# Fitting a nanobody to a DUF458 domain-containing protein

A surface that mixes methionines, glutamates and exposed backbone poses a chemical problem: a binder must cover the nonpolar side chains without leaving nearby polar groups stripped of water and unpaired. Here a nanobody (VHH) faced such a site on a DUF458 domain-containing protein from Thermotogales. All structures and binding effects described were computed, not measured.

Target sequence: MDRKSYNLNDGGERFKFKNPEYGSLEYEEMMKLIRNFCLGSEENRLIIGTDSKDHGSFVLFTTVIVVHKVGKGGMYFYTTRKENIYYDMKSRIFKEAQLSIEMANFLMGSMEEEDMEMISGIEIHIDVGENGPTKELIRSVVGYVNGSGYEVRIKPDSFAASKVADKHTG

Starting nanobody: QVQLVESGGGLVQAGGSLRLSCAASGSISSYFRVGWYRQAPGKQRELVAAIYSANIIKYADSVKGRFTLSRDNAKNTVYLQMNSLKPEDTAVYYCNVRRGTSYWGQGTQVTVSS

Here is the predicted structure of the unmutated complex.
């Protein structure tokens, strides 16, 4: 993978979101659901994670937004993206991180002040861990996420964002 | 836990400037929100300015263009530069950080005389 580039002014800001109960949602519809879910709670965390599956001729990435009402439960939303570009394992892990950062940036840039007040934190979860083929990437991908301004968690401390993403990646 | 110590408040004439500082006992670079709130007598506490994750900065409309929020991560310190002060800026100013839990300083008084 040569160079990362993206346009923050328009392209990444037109996400189409899905939820298992409510179907397809525009940003405004999703935010209404989030506000209702967070009502009456002082501690609501946003957790962003991305997983991918290689389908041979394309890679399907699924980015999940989990809204976690601490001590009370959660709901999630997801979006998928096809890429017709070859990714080796290292490039794919970094692309997953990039897509999670892109979503976090979108949410943080799009939420109004009142929406920001209901959120107690945001973090990005990456599907890498000490056991397995990705352990050598931990320092570099964690540094990438931290350098973009977000807390990061890896296995085993990450939540099941990868499990949710996996359900919707096939 | 993090502890926050504000400084830089005081009495100033309208049109003047003050710089508030908030020294944190630990790293503030990864907090969801770092910023300043204020509370005038008989009013609800309100946001003045905050830096959110990924350096997204938001200001209250009443201070935009006059106040500047900044952060020195090496010193674990956040600053509020307040210019063109008005009597309505008179309040106790509180430093705040949020990472799940919110942590508050004890506040520093700013008084702007006419």
């Amino acid at each position: 993978m040569d160079r990362k580039s993206y346009n923050l002014n328009d392209g990444g800001e037109r996400f189409k979101f899905k939820n298992p109960e409510y179907g397809s949602l525009e940003y405004e519809e999703m935010m209404k659901l989030i506000r209702n879910f967070c009502l009456g709670s002082e501690e609501n965390r946003l957790i962003i994670g991305t997983d991918s599956k290689d389908h041979g001729s394309f890679v399907l990435f699924t980015t999940v937004i989990v809204v976690h009402k601490v001590g009370k439960g959660g709901m999630y939303f997801y979006t998928t993206r096809k890429e017709n570009i070859y990714y080796d394992m290292k490039s794919r892990i970094f692309k997953e991180a990039q897509l999670s950062i892109e979503m976090a940036n979108f949410l943080m840039g799009s939420m109004e002040e009142e929406d920001m007040e209901m959120i107690s934190g945001i973090e990005i979860h990456i599907d890498v861990g000490e056991n397995g083929p990705t352990k050598e990437l931990i320092r570099s991908v964690v540094g990438y996420v931290n350098g973009s301004g977000y807390e990061v968690r890896i296995k085993p401390d990450s939540f099941a964002a990868s499990k949710v993403a996996d359900k919707h990646t096939g | 836990q993090v502890q926050l110590v504000e400084s830089g408040g005081g009495l100033v004439q309208a049109g003047g400037s003050l710089r508030l500082s908030c020294a944190a006992s630990g790293s503030i670079s990864s907090y969801f929100r770092v910023g300043w709130y204020r509370q005038a007598p008989g009013k609800q506490r309100e946001l003045v300015a905050a830096i959110y994750s990924a350096n997204i900065i938001k200001y209250a409309d009443s201070v935009k263009g006059r106040f500047t929020l900044s952060r020195d991560n090496a010193k674990n310190t956040v600053y509020l530069q307040m210019n063109s002060l008005k009597p309505e800026d008179t309040a106790v100013y509180y430093c705040n950080v949020r990472r799940g839990t919110s942590y508050w300083g004890q506040g520093t008084q700013v008084t702007v005389s006419s």

Residues are numbered sequentially along each chain, not by an antibody convention. Each step mutated the reference, meaning the best design so far, and was compared with it.

## Step 1: K58A

Binding was examined for the K58A variant, and the prediction was a large loss relative to the reference. In the binder's CDR2, K58 had hydrogen-bonded to the backbone of target M111 and rested against target M116. With alanine, the nanobody could not be placed reliably, suggesting that a long, positively charged side chain mattered here. Lysine was retained.

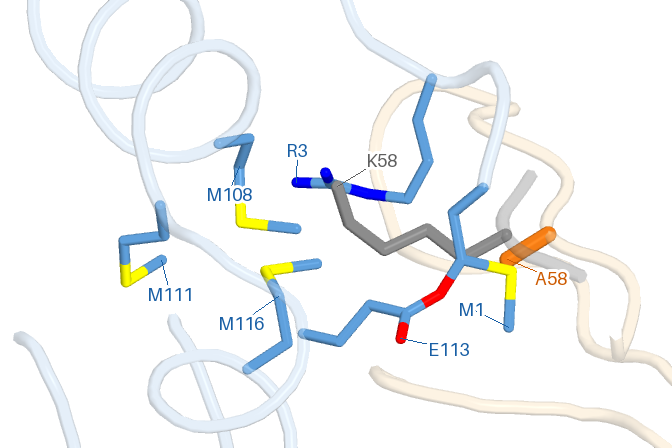
K58A near target M108, M111, E113 and M116, with the old side chain in gray, the new one in orange and target residues in blue. In every panel, a dashed line is a polar contact in that particular model; the text goes by what most predictions agree on, which may be fewer bonds.

## Step 2: Y52F and R99Y

Given Y52F and R99Y, the binder was expected to bind far worse. Y52 in CDR2 had lain against target M108 and M116, while R99 in CDR3 had formed a salt bridge with target E151. The variant lacked both a hydroxyl and a charge, and no dependable complex emerged to show which mattered. Neither mutation was kept.

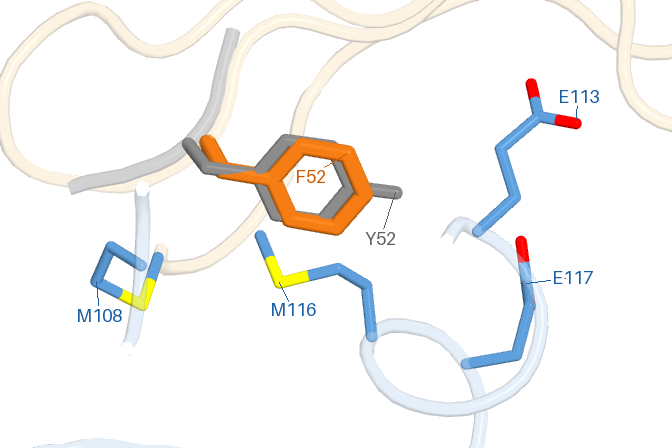
Y52F beside target M108, E113, M116 and E117.

## Step 3: S53F and K58M

Once S53F and K58M were introduced, the predicted interaction weakened sharply. S53 in CDR2 had touched target Y150, where phenylalanine would need much more room. Methionine preserved much of K58's length but could not donate its hydrogen bond to target M111. Either change might have explained the uncertain binding geometry, and both were discarded.

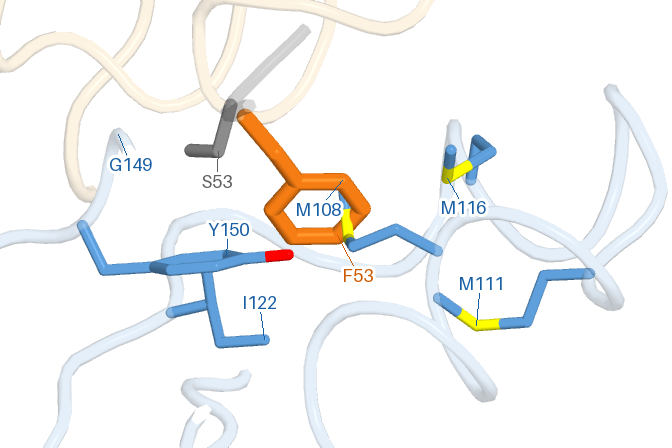
S53F, with the variant overlaid on the earlier design's pose, near target M108, I122, G149 and Y150.

## Step 4: G100S

For G100S, the computed result was a loss in binding. G100 in CDR3 had shared a backbone-to-backbone hydrogen bond with target S120, whereas serine only grazed target E43 and S120. Glycine adopts backbone angles that other residues disfavor, and the bond may have depended on that freedom. The reference stood.

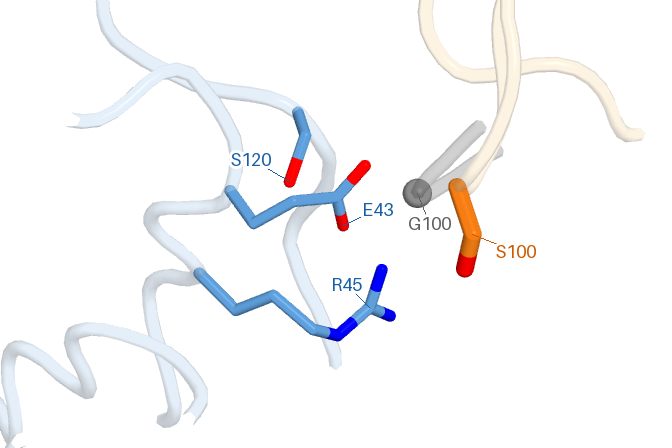
G100S beside target E43, R45 and S120.

## Step 5: F32D and R99H

With F32D and R99H, the binder was predicted to bind far worse, and the pair was rejected. F32 in CDR1 had nestled among target M108, I119, S120, G121 and I122, and R99 had paired with target E151. No trustworthy arrangement remained. Burying aspartate in a largely nonpolar patch was a plausible cost, although histidine's share could not be separated.

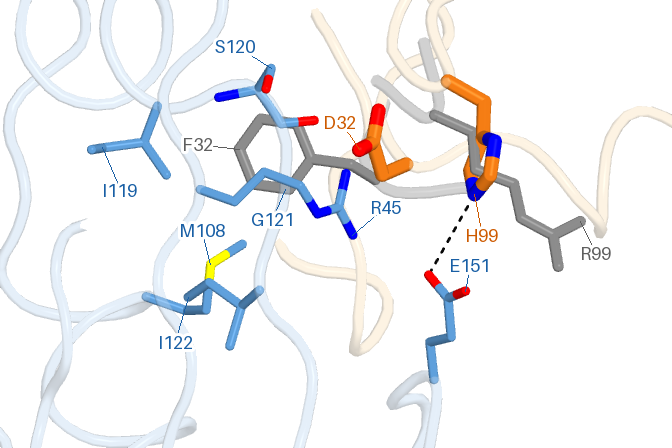
F32D and R99H with target M108, I119, S120, G121, I122 and E151.

## Step 6: S53A and K58N

After S53A and K58N were made, modelled binding fell steeply and the nanobody's position became uncertain. Alanine removed a hydroxyl from the residue beside target Y150. Asparagine could donate hydrogen bonds, but it was neutral and perhaps too short to reach the target M111 backbone as lysine had. Neither was carried forward.

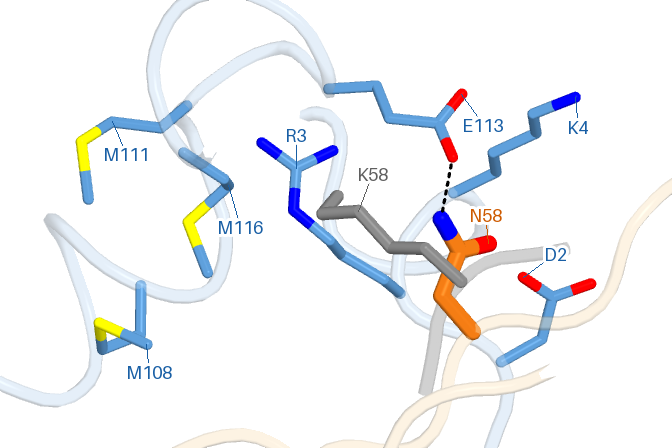
K58N near target M108, M111, E113 and M116.

## Step 7: S30L and R99Y

The S30L and R99Y variant showed approximate parity with the reference in predicted binding and did not replace it. S30 in CDR1 had only brushed target E151. Both new side chains lay against that glutamate, while R99's salt bridge and binder K58's contact with target M116 disappeared. The bridge thus seemed replaceable, which cast suspicion on Y52F in step 2, although L30 might have compensated here.

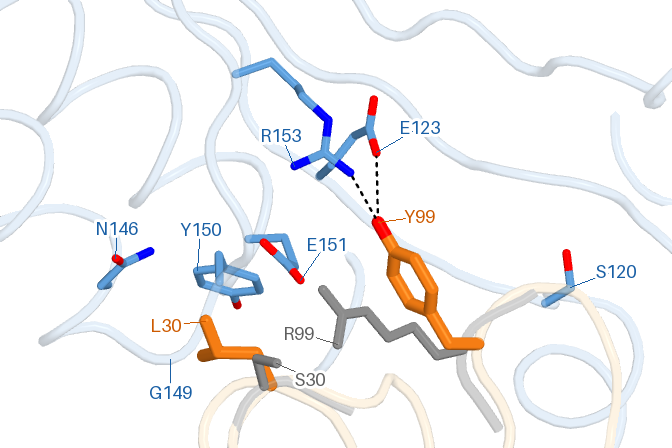
R99Y and S30L near target S120, Y150, E151 and R153.

## Step 8: S30K and A54Q

Given S30K and A54Q, the binder was expected to bind about as before. K30 found no lasting partner. In CDR2, Q54 preserved alanine's backbone hydrogen bond with target G149 and extended its packing from Y150 to G149 and E151. Gains elsewhere, including binder F32 against target M116, may have been offset as binder R98 released target E42 and S120. The reference was unchanged.

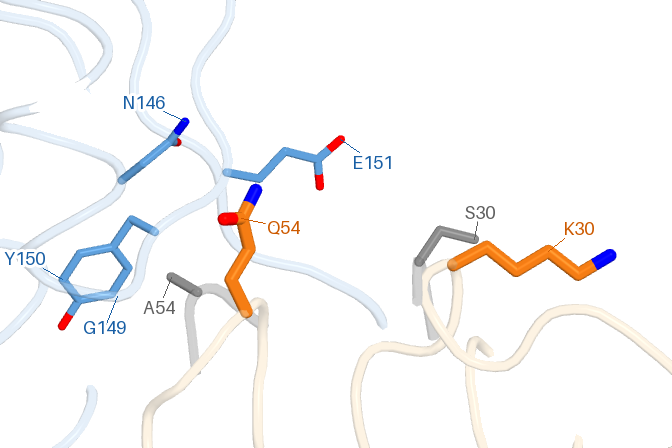
A54Q and S30K, with the old binder overlaid on the new pose, beside target N146, G149, Y150 and E151.

## Step 9: Y52T and K58I

Once Y52T and K58I were introduced, the computed interaction weakened greatly, leaving no well-defined complex. Y52 and K58 had both contacted target M116, with the tyrosine also covering M108. Shorter, branched side chains probably could not span this surface, and isoleucine offered no side-chain donor for target M111. Both mutations were dropped.

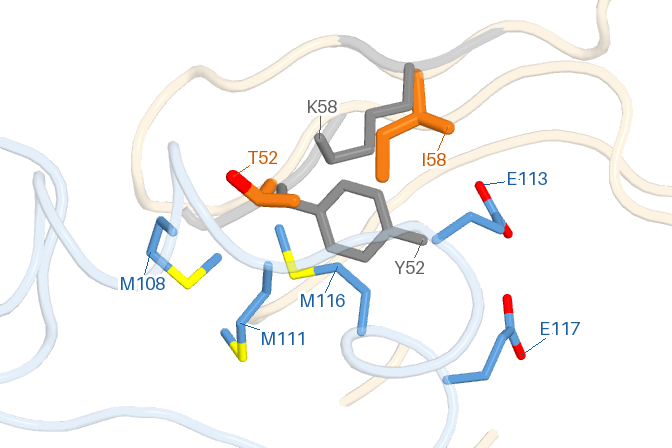
K58I and Y52T, superimposed on the earlier design's pose, near target M108, M111 and M116.

## Step 10: F32A

F32A alone produced a large predicted loss in binding. Alanine removed the ring that had covered target M108 and the stretch from I119 to I122, and the nanobody no longer settled convincingly on the site. Because no charge was added, lost nonpolar packing seemed explanation enough. Phenylalanine stayed.

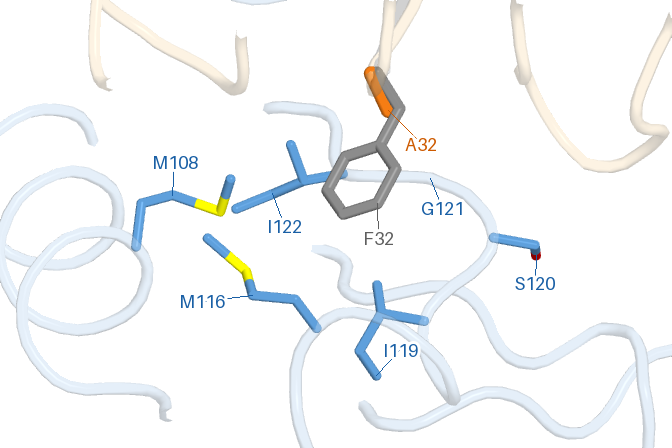
F32A, superimposed on the earlier design's pose, with target M108, M116 and I119 through I122.

## Step 11: F32M and A54D

Carrying F32M and A54D, the binder was predicted to bind far worse, with no reliable placement. Methionine was nonpolar but lacked the flat ring that had fitted against target M108 and I122. Aspartate brought a negative charge to the position beside target G149 and Y150, on an already acidic surface. Either could have been responsible, and neither was kept.

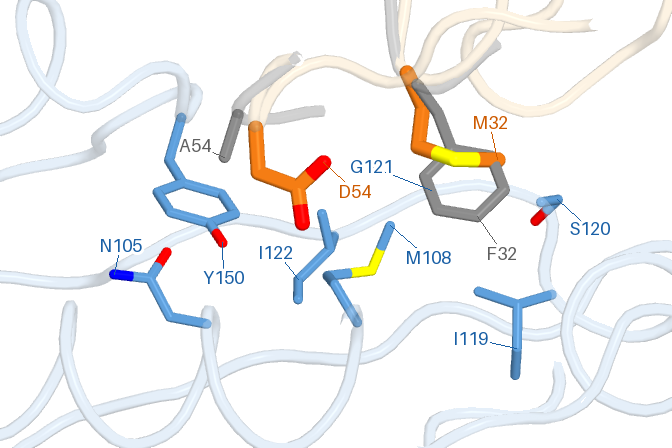
F32M and A54D, overlaid on the earlier design's pose, near target N105, M108, I122 and Y150.

## Step 12: R33L and S53A

With R33L and S53A in place, the modelled interaction weakened. R33 in CDR1 had formed a salt bridge with target E117, which leucine scarcely reached, while A53 still met target Y150. Binder R98 gained a bridge to E117 and a bond to the target I119 backbone, but its bond to target E42 was lost, as was binder K58's to M111. Removing R33's charge was the likelier cause, though not isolated. The reference stood.

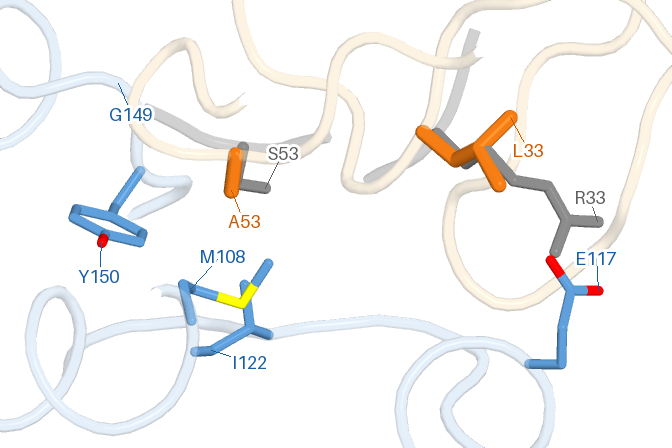
S53A and R33L with target M108, E117, G149 and Y150.

## Step 13: I56F

Binding was examined for I56F, and the prediction was a gain over the reference. I56 in CDR2 had contacted target M108, whereas phenylalanine extended along the same helix to N105 and G109 as well. Glycine leaves a helix surface open, and the broad ring probably took advantage of that space. This variant became the reference.

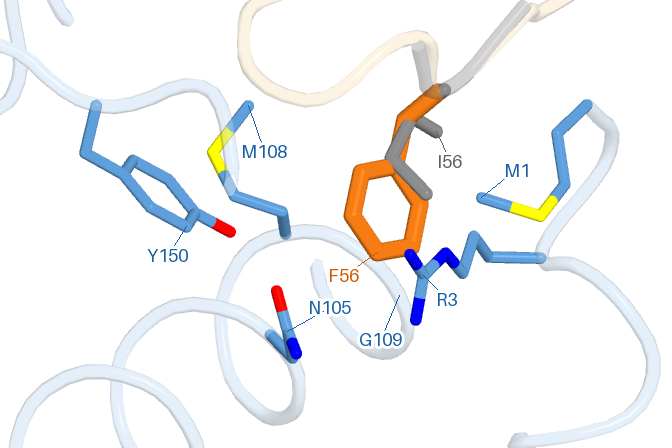
I56F beside target N105, M108, G109 and Y150.

## Step 14: A54G and S102R

Given A54G and S102R, the binder was expected to bind better. G54 gave up contact with target Y150 but held the backbone bond with G149. In CDR3, S102 had lacked a steady partner, whereas arginine formed salt bridges with target E42 and E117 and bonded to the E117 backbone. Binder R98 also gained a bond to the target I119 backbone.

The binder lost Y37's packing against E117, K58's bond to M111 and R99's bridge to E151. The new charge pairs plausibly outweighed these losses, although the mutations were not tested separately. Both joined F56 in the reference.

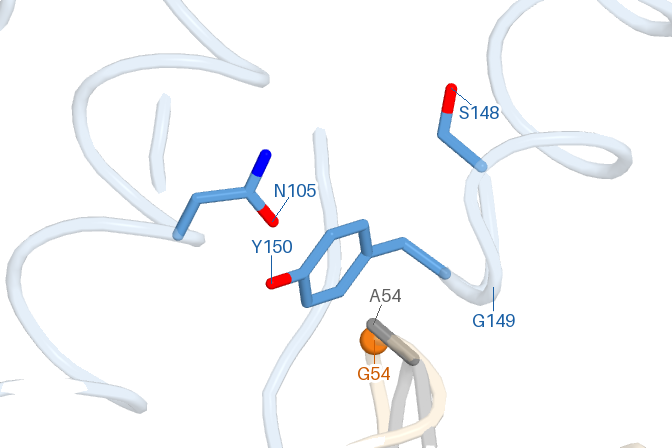
A54G near target N105, S148, G149 and Y150.

## Step 15: G54R

Once G54R was introduced, predicted binding weakened sharply. Arginine lay against target G149, but the backbone hydrogen bond was gone, even as binder N55 and K58 gained bonds to the backbones of target S148 and M111, respectively. Glutamine had been tolerated in step 8 with the G149 bond intact, so disturbed backbone pairing seemed a better explanation than size alone. Glycine was retained.

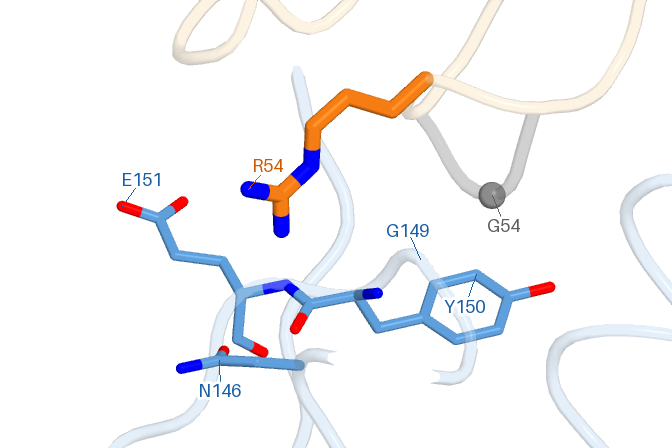
G54R, with the old binder overlaid on the new pose, beside target N146, G149, Y150 and E151.

## Step 16: K58R and T101R

For K58R with T101R, the computed result was a gain in binding. In the reference, K58 by then only skimmed target M111 and M116. Arginine, with its broader array of donors, bonded to the backbones of target M108 and M111, formed a salt bridge with E113 and lay against M116. In CDR3, R101 bonded through its own backbone to target E43, which threonine had hardly touched. The contacts suggested a larger role for R58 without establishing it, and both mutations were carried forward.

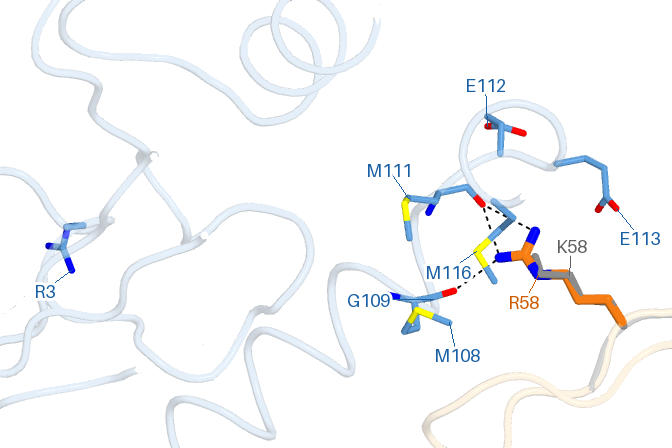
K58R among target M108, M111, E113 and M116.

## Step 17: R102F

With R102F, the binder was predicted to bind worse. The salt bridges to target E42 and E117 and the bond to the E117 backbone vanished, leaving only a glancing contact with E117. Bulk apparently could not substitute for charge and hydrogen bonding, which supported a role for arginine in step 14. R102 stayed.

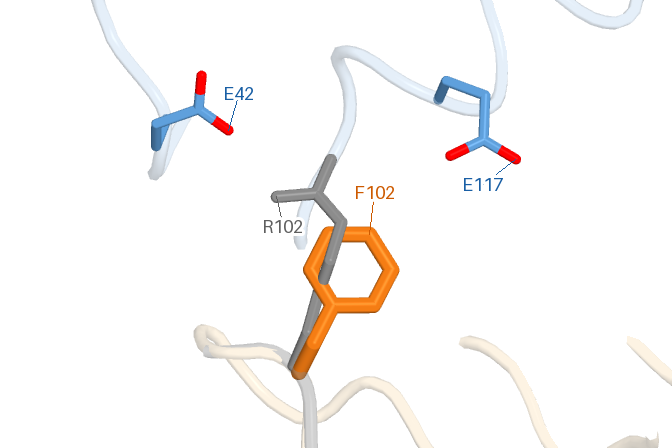
R102F beside target E42 and E117.

## The design with A54G, I56F, K58R, T101R and S102R

The best design overall came from step 16. It was predicted to bind far better than the starting nanobody, and its interface was modelled with confidence.

Final nanobody: QVQLVESGGGLVQAGGSLRLSCAASGSISSYFRVGWYRQAPGKQRELVAAIYSGNFIRYADSVKGRFTLSRDNAKNTVYLQMNSLKPEDTAVYYCNVRRGRRYWGQGTQVTVSS

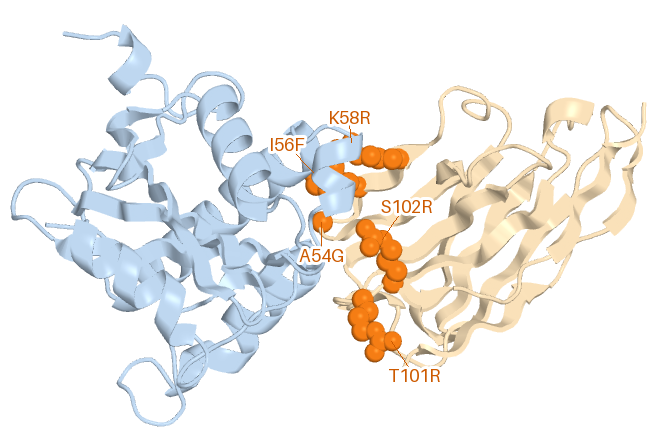
The whole final complex, with the target in pale blue, the binder in pale orange and side chains that differ from the start as orange spheres.

## What the target wanted from a binder

The predictions favored aromatic binder residues around target M108: F32 toward I119 through I122, Y52 toward M116, and F56 along the helix at N105 and G109. The case for Y52 was less direct, since it was only mutated in pairs.

Around these rings, they favored arginines that could reach glutamates or backbone carbonyls: R33 at target E117, R58 at E113, M108 and M111, and R102 at E42 and E117. Binder glycines 54 and 100 suited backbone pairing with target G149 and S120. R101, R98 and framework Y37 added hydrogen bonds, and S53 touched target Y150, but their individual worth was not established. Binder positions 30 and 99 appeared more tolerant.

The predictions argued against shrinking F32, against replacing the glycines with arginine at 54 or serine at 100, and against neutral side chains at 58, 102 and probably 33. Positive charge appeared useful on this acidic target where it found a partner and left the backbone pairing intact.